Reshaping an antibody against a Cro/CI family regulator

The target, a Cro/CI family transcriptional regulator from Bacillota: MRKKKKSSFESSIHVYRAMARMTQQDLANRVGVSRQTIIQLERNKYNPSLLLAHDIANVFGVTIDDVFTFKETLNDDVEQEA

The starting antibody Fv, heavy and light variable domains: VH: QVQLQQSGAELMNPGASVKISCKSTGYVYGFHPTEWVKQRPGHGLEWMGEIAPAYEEANHNEKFKGKAIFTADASSNTAYMELSSLTSEDSAVYYCARPKIKKLELEQYWGQGTLVTVSA VL: DVLMTQTPLSLPVSLGDQASISCRSSQTLEDDDGIELLEWYLQKPGQSPKLLIYKASERSSGVPDRVSGSGSGTDFTLKISRVEAEDLGVYYCFQALQSPFTFGGGTKLEIK

Predicted structure:
């Protein structure tokens, strides 16, 4: 049985936003997206483009890796076809 | 080394206006707001408002709307606060402050304070 | 506006004592993400305020381990486990949840 790697991440946007005293709307305006996009990013329910991730990190003066913590997981195959 | 250098003490007549500067030197990230804080003798600290250079919109404590105007000049890393129609209640030390954010850490830098004295 | 009430107003101590300062807000300081937006500042005589604690319990850079913050909701505490001369001054709590942001009235930590 062969396992596949799958990357995921958790964001710390809400922590950085709190330190910067920015609302979700403030951050959204700064990076040119809707407030709802920021909400979904903070809930880890949206996979941002590389440029959006960069722009968000740049608002706080930190790197993408500072804001987003990436993980690697292994998934088993769940179906086998005969 | 990050430093905030404020303009010097001011002795002012009632009804006049004064403009206080807050210059950032060293490594300062221009996206973060400059905050302004008032301290009257015996009255503690009072948050007046803030302005970010990349945003032209200030966030005021309503108490100071009409009294204080915040501006910023990104090219010189300098924030300004102008106080108008001065009265004795405006006699105070005024501080500026800015955050510096690192990976999951917050630091804050403060100016040395500017004493404004409004003669009676 | 969120009212911030500090107690005591003056806290006389001997060097080496433990000190505890209370701050109470008129409404919860917990944001939608569960972050407590409460800060503590120290202003030493003749100096600008200095950030000690943010997010209720996180120490800013350079703040010694003997200074700690705790609490949630509307009740917060700053503790200093072994008071040194460098700790003397006026402590302010500060809420960063709702504009206009507001300070507590201050607590003067002084030698008795």
């Amino acid at each position: 049985m062969r396992k596949k790697k799958k990357s995921s991440f958790e964001s710390s946007i809400h922590v950085y936003r709190a330190m910067a005293r920015m609302t979700q709307q403030d951050l959204a305006n700064r990076v040119g997206v809707s407030r709802q996009t920021i909400i979904q990013l903070e809930r880890n329910k949206y996979n941002p483009s590389l440029l959006l991730a960069h722009d968000i990190a740049n608002v706080f003066g930190v790197t993408i890796d500072d804001v987003f913590t990436f993980k690697e997981t292994l998934n088993d195959d769940v179906e086998q076809e005969a | 080394q990050v430093q905030l250098q404020q303009s010097g003490a001011e002795l002012m007549n009632p009804g006049a206006s004064v403009k206080i500067s807050c210059k950032s030197t060293g490594y300062v990230y221009g996206f973060h707001p400059t905050e302004w804080v008032k301290q009257r003798p015996g009255h503690g600290l009072e948050w007046m408002g803030e302005i970010a250079p990349a945003y032209e919109e200030a966030n005021h404590n309503e108490k100071f709307k009409g009294k204080a105007i915040f501006t910023a000049d990104a090219s010189s890393n300098t924030a300004y606060m102008e106080l108008s129609s001065l009265t004795s209640e405006d006699s105070a030390v005024y501080y500026c402050a800015r955050p510096k954010i690192k990976k999951l850490e917050l630091e804050q830098y403060w100016g040395q304070g500017t004493l404004v004295t409004v003669s009676a | 506006d969120v009212l911030m009430t500090q107690t005591p107003l003056s806290l006389p101590v001997s060097l080496g004592d433990q000190a505890s300062i209370s701050c109470r807000s008129s409404q919860t300081l917990e944001d939608d993400d569960g972050i407590e937006l409460l800060e503590w500042y120290l202003q030493k005589p003749g100096q600008s305020p200095k950030l000690l604690i943010y997010k209720a319990s996180e120490r800013s850079s350079g703040v010694p381990d003997r200074v700690s913050g705790s609490g949630s909701g509307t009740d917060f505490t700053l503790k200093i486990s072994r008071v040194e001369a460098e700790d003397l001054g006026v402590y302010y709590c500060f809420q960063a949840l709702q504009s206009p942001f507001t300070f507590g009235g201050g607590t003067k930590l002084e030698i008795k």

The site is mostly helical. The antibody meets target H14 to R21, along with R30 and the stretch from N58 to G61. Residues are numbered sequentially along each chain. Every structure and effect described here is a computer prediction, with nothing measured. Each mutant is made from and compared with the template, the best design so far.

1. Problem: Heavy L106, in CDR-H3, rests against target M19. Would L106F be a stronger or a weaker candidate for binding? Solution: Weaker, the prediction suggests, so the leucine stays. The mutant has no reliable modelled pose, so any idea that the rigid ring fits poorly is a guess.

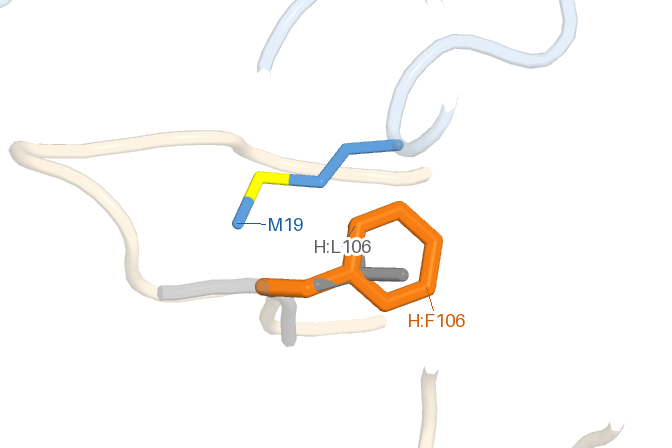
Heavy L106F beside target M19, with the old side chain gray, the new one orange and target residues blue. Throughout, dashed lines are the polar contacts of just the one model drawn; only those that persist from model to model count as bonds in the text.

2. Problem: Light D33, in CDR-L1, touches target H14 and forms a salt bridge with R17, but also lies near the acidic E42. Is D33Y predicted to bind more weakly or more strongly? Solution: More strongly, and it becomes the template. The tyrosine lies against H14 and E42 and hydrogen-bonds to E42, while light I35 slips off H14. Trading repulsion for a hydrogen bond probably outweighs the lost salt bridge.

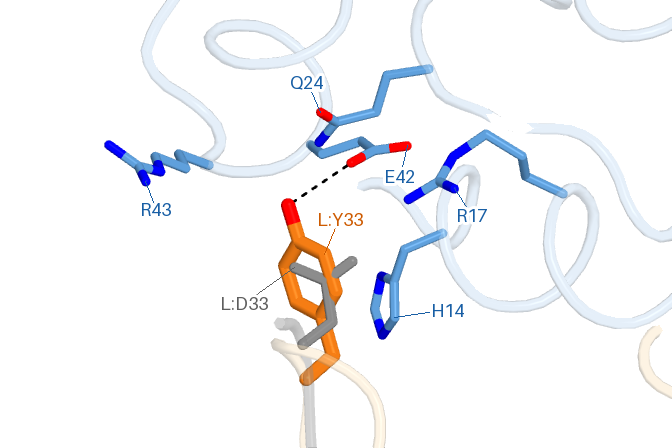
Light D33Y with target H14, R17, Q24, E42 and R43.

3. Problem: Heavy G30, in CDR-H1, has no lasting contact with the target. Will G30M let the antibody engage more strongly? Solution: No, about as strongly in the prediction, and the template stands. Methionine finds no steady partner either.

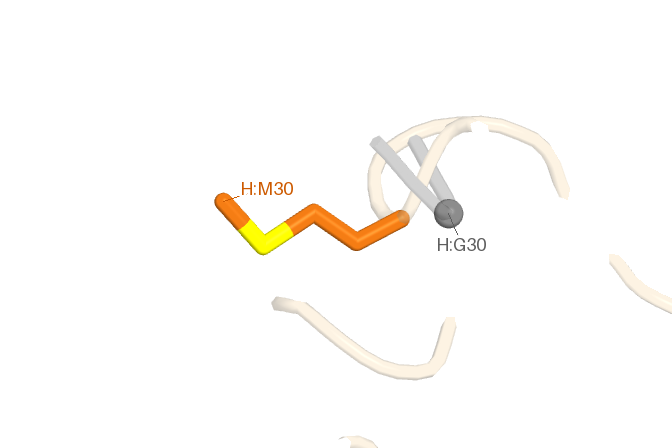
Heavy G30M, with no target residue near enough to draw.

4. Problem: Heavy P99, in CDR-H3, also lacks a steady contact. Is P99L predicted to be the better binder? Solution: Yes, predicted better, and the swap is carried forward. Leucine reaches target R21. An arginine has a nonpolar stalk beneath its charged tip, and covering more of it may explain the gain.

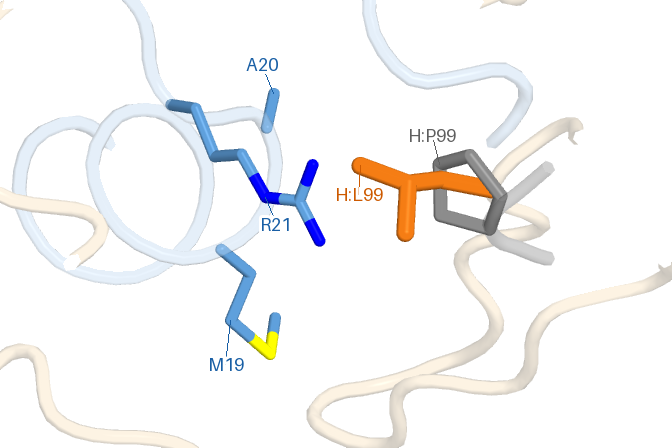
Heavy P99L with target M19, A20 and R21.

5. Problem: Heavy E57, in CDR-H2, forms a salt bridge with target R30, and light D31, in CDR-L1, grazes target A18. What verdict would you give heavy E57Y/light D31E? Solution: Neutral; predicted binding is flat, and neither swap is kept. The tyrosine rests on R30, perhaps making up for the salt bridge, while light E31 holds no contact. The two effects cannot be separated.

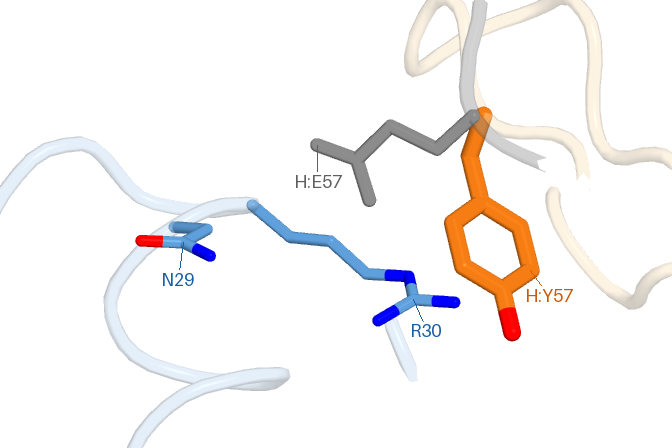
Heavy E57Y with target N29 and R30.

6. Problem: Heavy P33, in CDR-H1, makes no steady contact, while heavy I101, in CDR-H3, sits on target Y16, M19 and A20. Would P33N/I101F be a stronger or a weaker candidate? Solution: Stronger, by prediction, and both swaps enter the template. Heavy N33 hydrogen-bonds to target R30, and heavy F101 keeps the isoleucine's partners while adding target F60. Heavy F31 leaves target N58 and gains A20, M22 and F60. Heavy H32 loses a hydrogen bond to the target F60 backbone, and heavy K103 leaves target D66. A fuller hydrophobic cluster and the new hydrogen bond may both help, but neither swap can be credited alone.

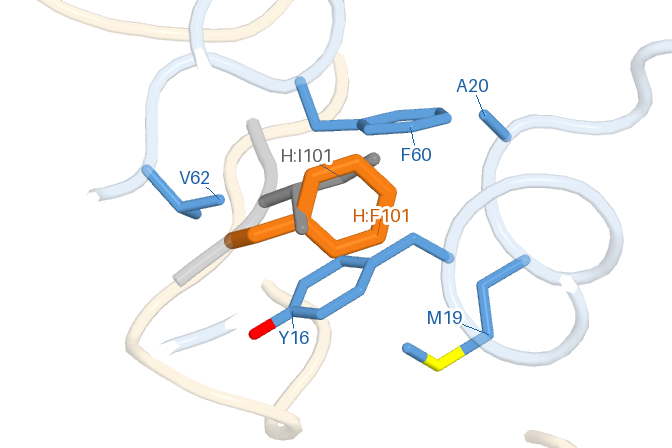
Heavy I101F with target Y16, M19, A20, F60 and V62.

7. Problem: Heavy Y29, in CDR-H1, covers target G61 and V62, and light F94, in CDR-L3, lies against target R21. Weaker or stronger: the antibody with heavy Y29T/light F94R? Solution: Neither, the prediction says, so the template is unchanged. Threonine only brushes target F60 and G61, the new arginine puts a like charge near R21, and heavy L99 shifts from R21 to A20. These apparent costs may be offset as heavy F31 picks up target V59 and heavy L106 meets M19.

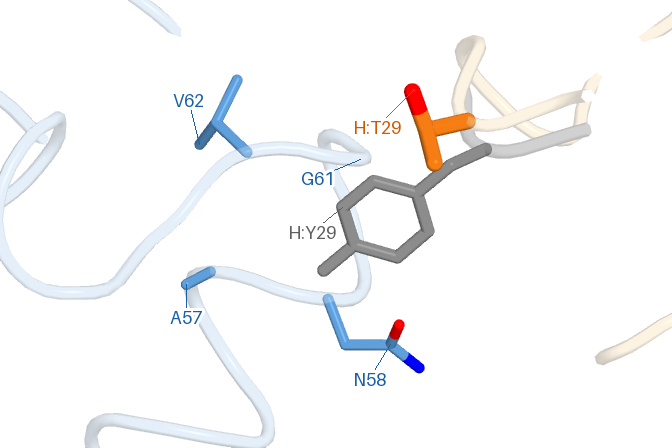
Heavy Y29T with target A57, N58, G61 and V62.

8. Problem: Light L37, in CDR-L1, leans on target A18. Will L37V let the antibody engage more strongly? Solution: No, predicted binding is about the same, and leucine stays. The shorter valine hardly reaches A18, but light I35 regains target H14 and heavy L106 touches M19, which may compensate.

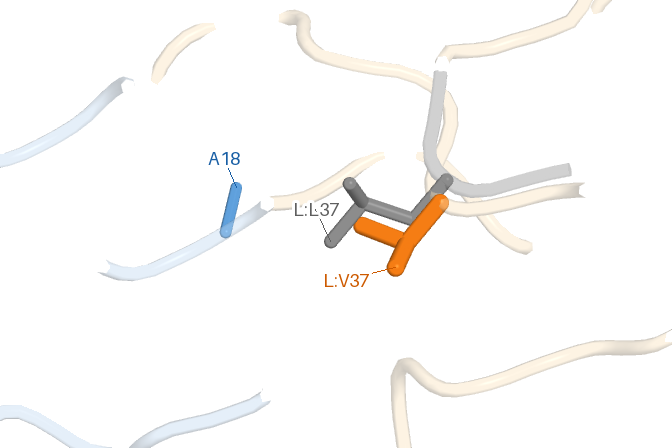
Light L37V with target A18.

9. Problem: Heavy Y29 still rests on target G61 and V62. Is Y29I predicted to be the better binder? Solution: No, predicted comparable, so it is set aside. Isoleucine holds G61 without V62, and heavy F31 adds target V59. An aromatic ring seems unnecessary here.

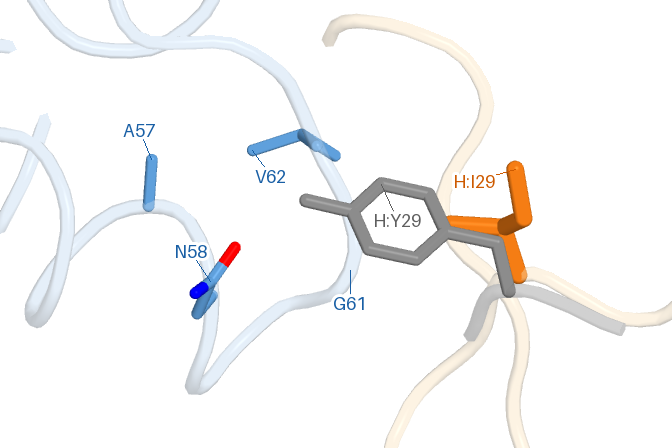
Heavy Y29I with target A57, N58, G61 and V62.

10. Problem: Heavy K103, in CDR-H3, hydrogen-bonds through its backbone to target Y16. What verdict would you give K103V? Solution: Neutral; expected binding is level, and lysine remains. Valine skims target Y16 and D66, while the backbone of heavy L104 takes over the bond to Y16. Heavy F31 gains target V59 and heavy Y29 loses G61. The loop's main chain seems to matter more than this side chain.

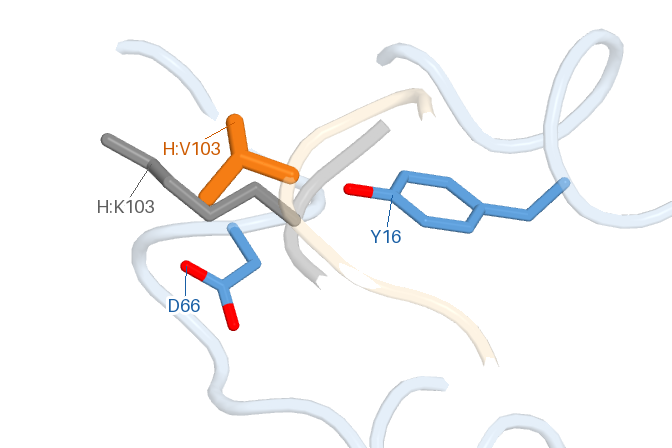
Heavy K103V with target Y16 and D66.

11. Problem: Would Y29S, replacing the heavy tyrosine over target G61 and V62, give a stronger or a weaker candidate? Solution: Weaker, as modelled, and it is dropped. Serine makes no steady contact. Heavy H32 also loses its hydrogen bond to the target N58 backbone, and both it and heavy Y55 lose target V59. Isoleucine and threonine still reached G61, so this position may need enough bulk to steady CDR-H1 against the target.

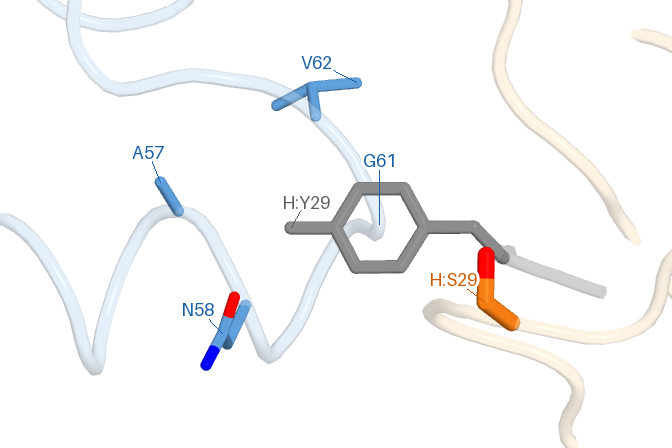
Heavy Y29S with target A57, N58, G61 and V62.

12. Problem: Light E58, in CDR-L2, has no regular partner on the target. Weaker or stronger: the antibody with E58D? Solution: Neither, by prediction, and the template stands. Aspartate keeps the charge and likewise makes no lasting contact, which probably leaves little to change.

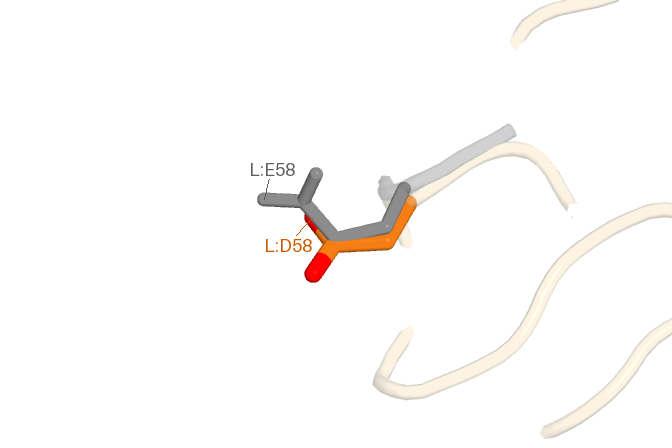
Light E58D, with no target residue near enough to draw.

13. Problem: Heavy A52, in CDR-H2, grazes target R30, while light Y33 touches target H14 and E42 and hydrogen-bonds to E42. Will heavy A52R/light Y33F let the antibody engage more strongly? Solution: No, less strongly in the prediction, so neither is kept. Phenylalanine retains the packing but lacks the hydroxyl for the hydrogen bond. The arginine bonds to the target A20 backbone and heavy E35 gains packing on R21, yet heavy F31 loses M22 and heavy H32 loses N58 and V59. The missing hydroxyl, the bulky arginine or both could be responsible.

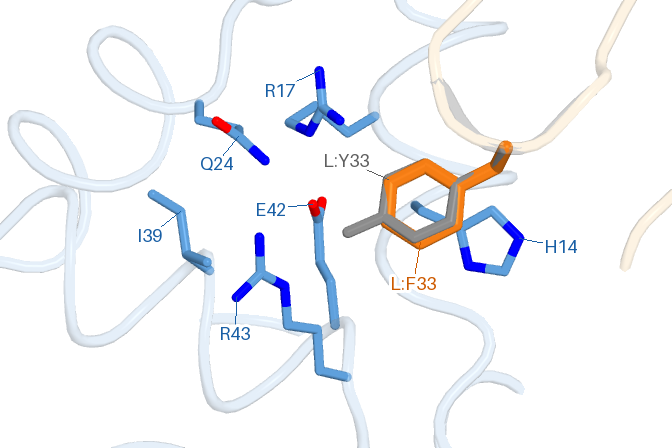
Light Y33F with target H14, R17, Q24, I39, E42 and R43.

14. Problem: Light Y54, a framework residue, sits against target M19. Is Y54G predicted to be the better binder? Solution: No, predicted far worse, and the tyrosine stays. Glycine has no side chain to meet M19. Heavy F31 also comes away from target A20, M22 and F60, although heavy H32 gains a hydrogen bond to R30. The ring probably supports the seating of the wider interface as well as covering the methionine.

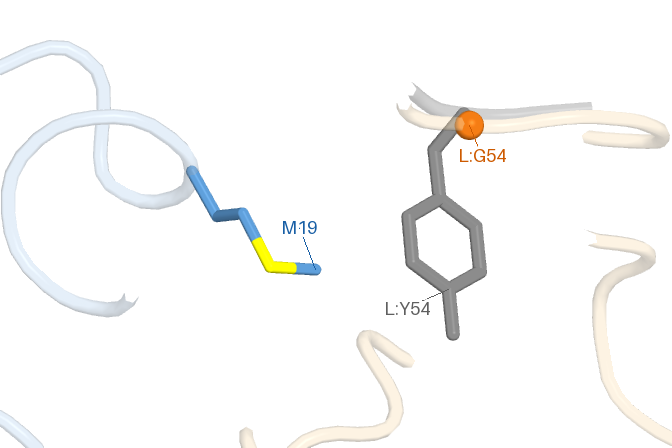
Light Y54G with target M19.

15. Problem: Heavy H32, in CDR-H1, hydrogen-bonds to the target N58 backbone and touches V59. What verdict would you give H32F? Solution: Unfavourable; predicted binding goes down, and histidine is retained. Phenylalanine cannot make that bond and settles on target A20 and F60, while heavy F31 loses both of these and M22. The new ring appears to displace its neighbour, giving up a polar anchor for a patch already covered.

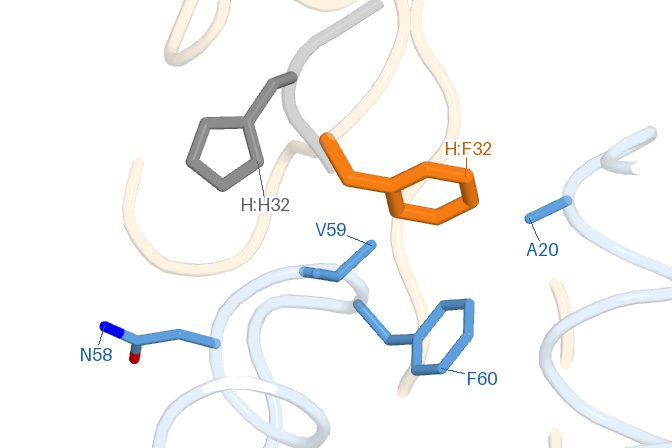
Heavy H32F with target A20, N58, V59 and F60.

The best design overall is mutant 6, which carries light D33Y and heavy P33N/P99L/I101F. It is predicted to bind far better than the start, with a confidently modelled interface.

Its sequence: VH: QVQLQQSGAELMNPGASVKISCKSTGYVYGFHNTEWVKQRPGHGLEWMGEIAPAYEEANHNEKFKGKAIFTADASSNTAYMELSSLTSEDSAVYYCARLKFKKLELEQYWGQGTLVTVSA VL: DVLMTQTPLSLPVSLGDQASISCRSSQTLEDDYGIELLEWYLQKPGQSPKLLIYKASERSSGVPDRVSGSGSGTDFTLKISRVEAEDLGVYYCFQALQSPFTFGGGTKLEIK

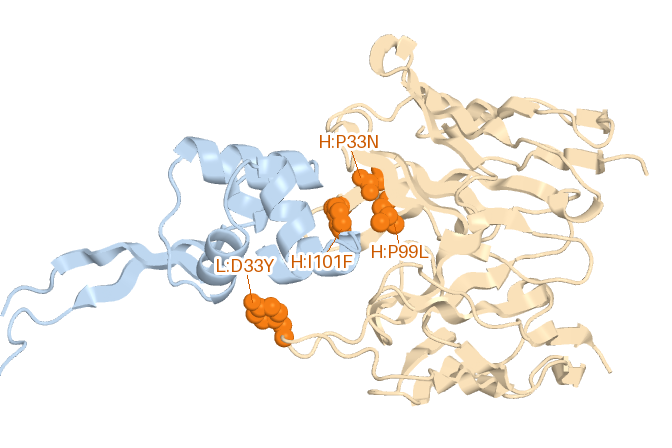
The final complex, with the target pale blue, the antibody pale orange and side chains that differ from the start as orange spheres.

What does this target want? The predictions favour hydrophobic cover for its Y16, M19, A20, M22 and F60, supplied by heavy F31 and F101, with heavy L104 on Y16 and light Y54 on M19. Target R21 is surrounded by nonpolar side chains, including heavy L99 and light F101, and paired with two acids, heavy E35 and light E39.

Around that core, the predictions favour well-placed polar partners: light Y33 for target E42, heavy H32 for the N58 backbone, and heavy N33 and E57 for R30. Heavy 29 needs enough side chain to reach target G61, with isoleucine doing as well as tyrosine. Heavy 30 and 103 and light 37 and 58 tolerate the swaps tried, without gain.

Above all, the predictions argue against stripping light Y54 to glycine. They also disfavour aspartate at light 33, serine at heavy 29, the heavy A52R/light Y33F pair, and phenylalanine at heavy 32 or, less certainly, heavy 106.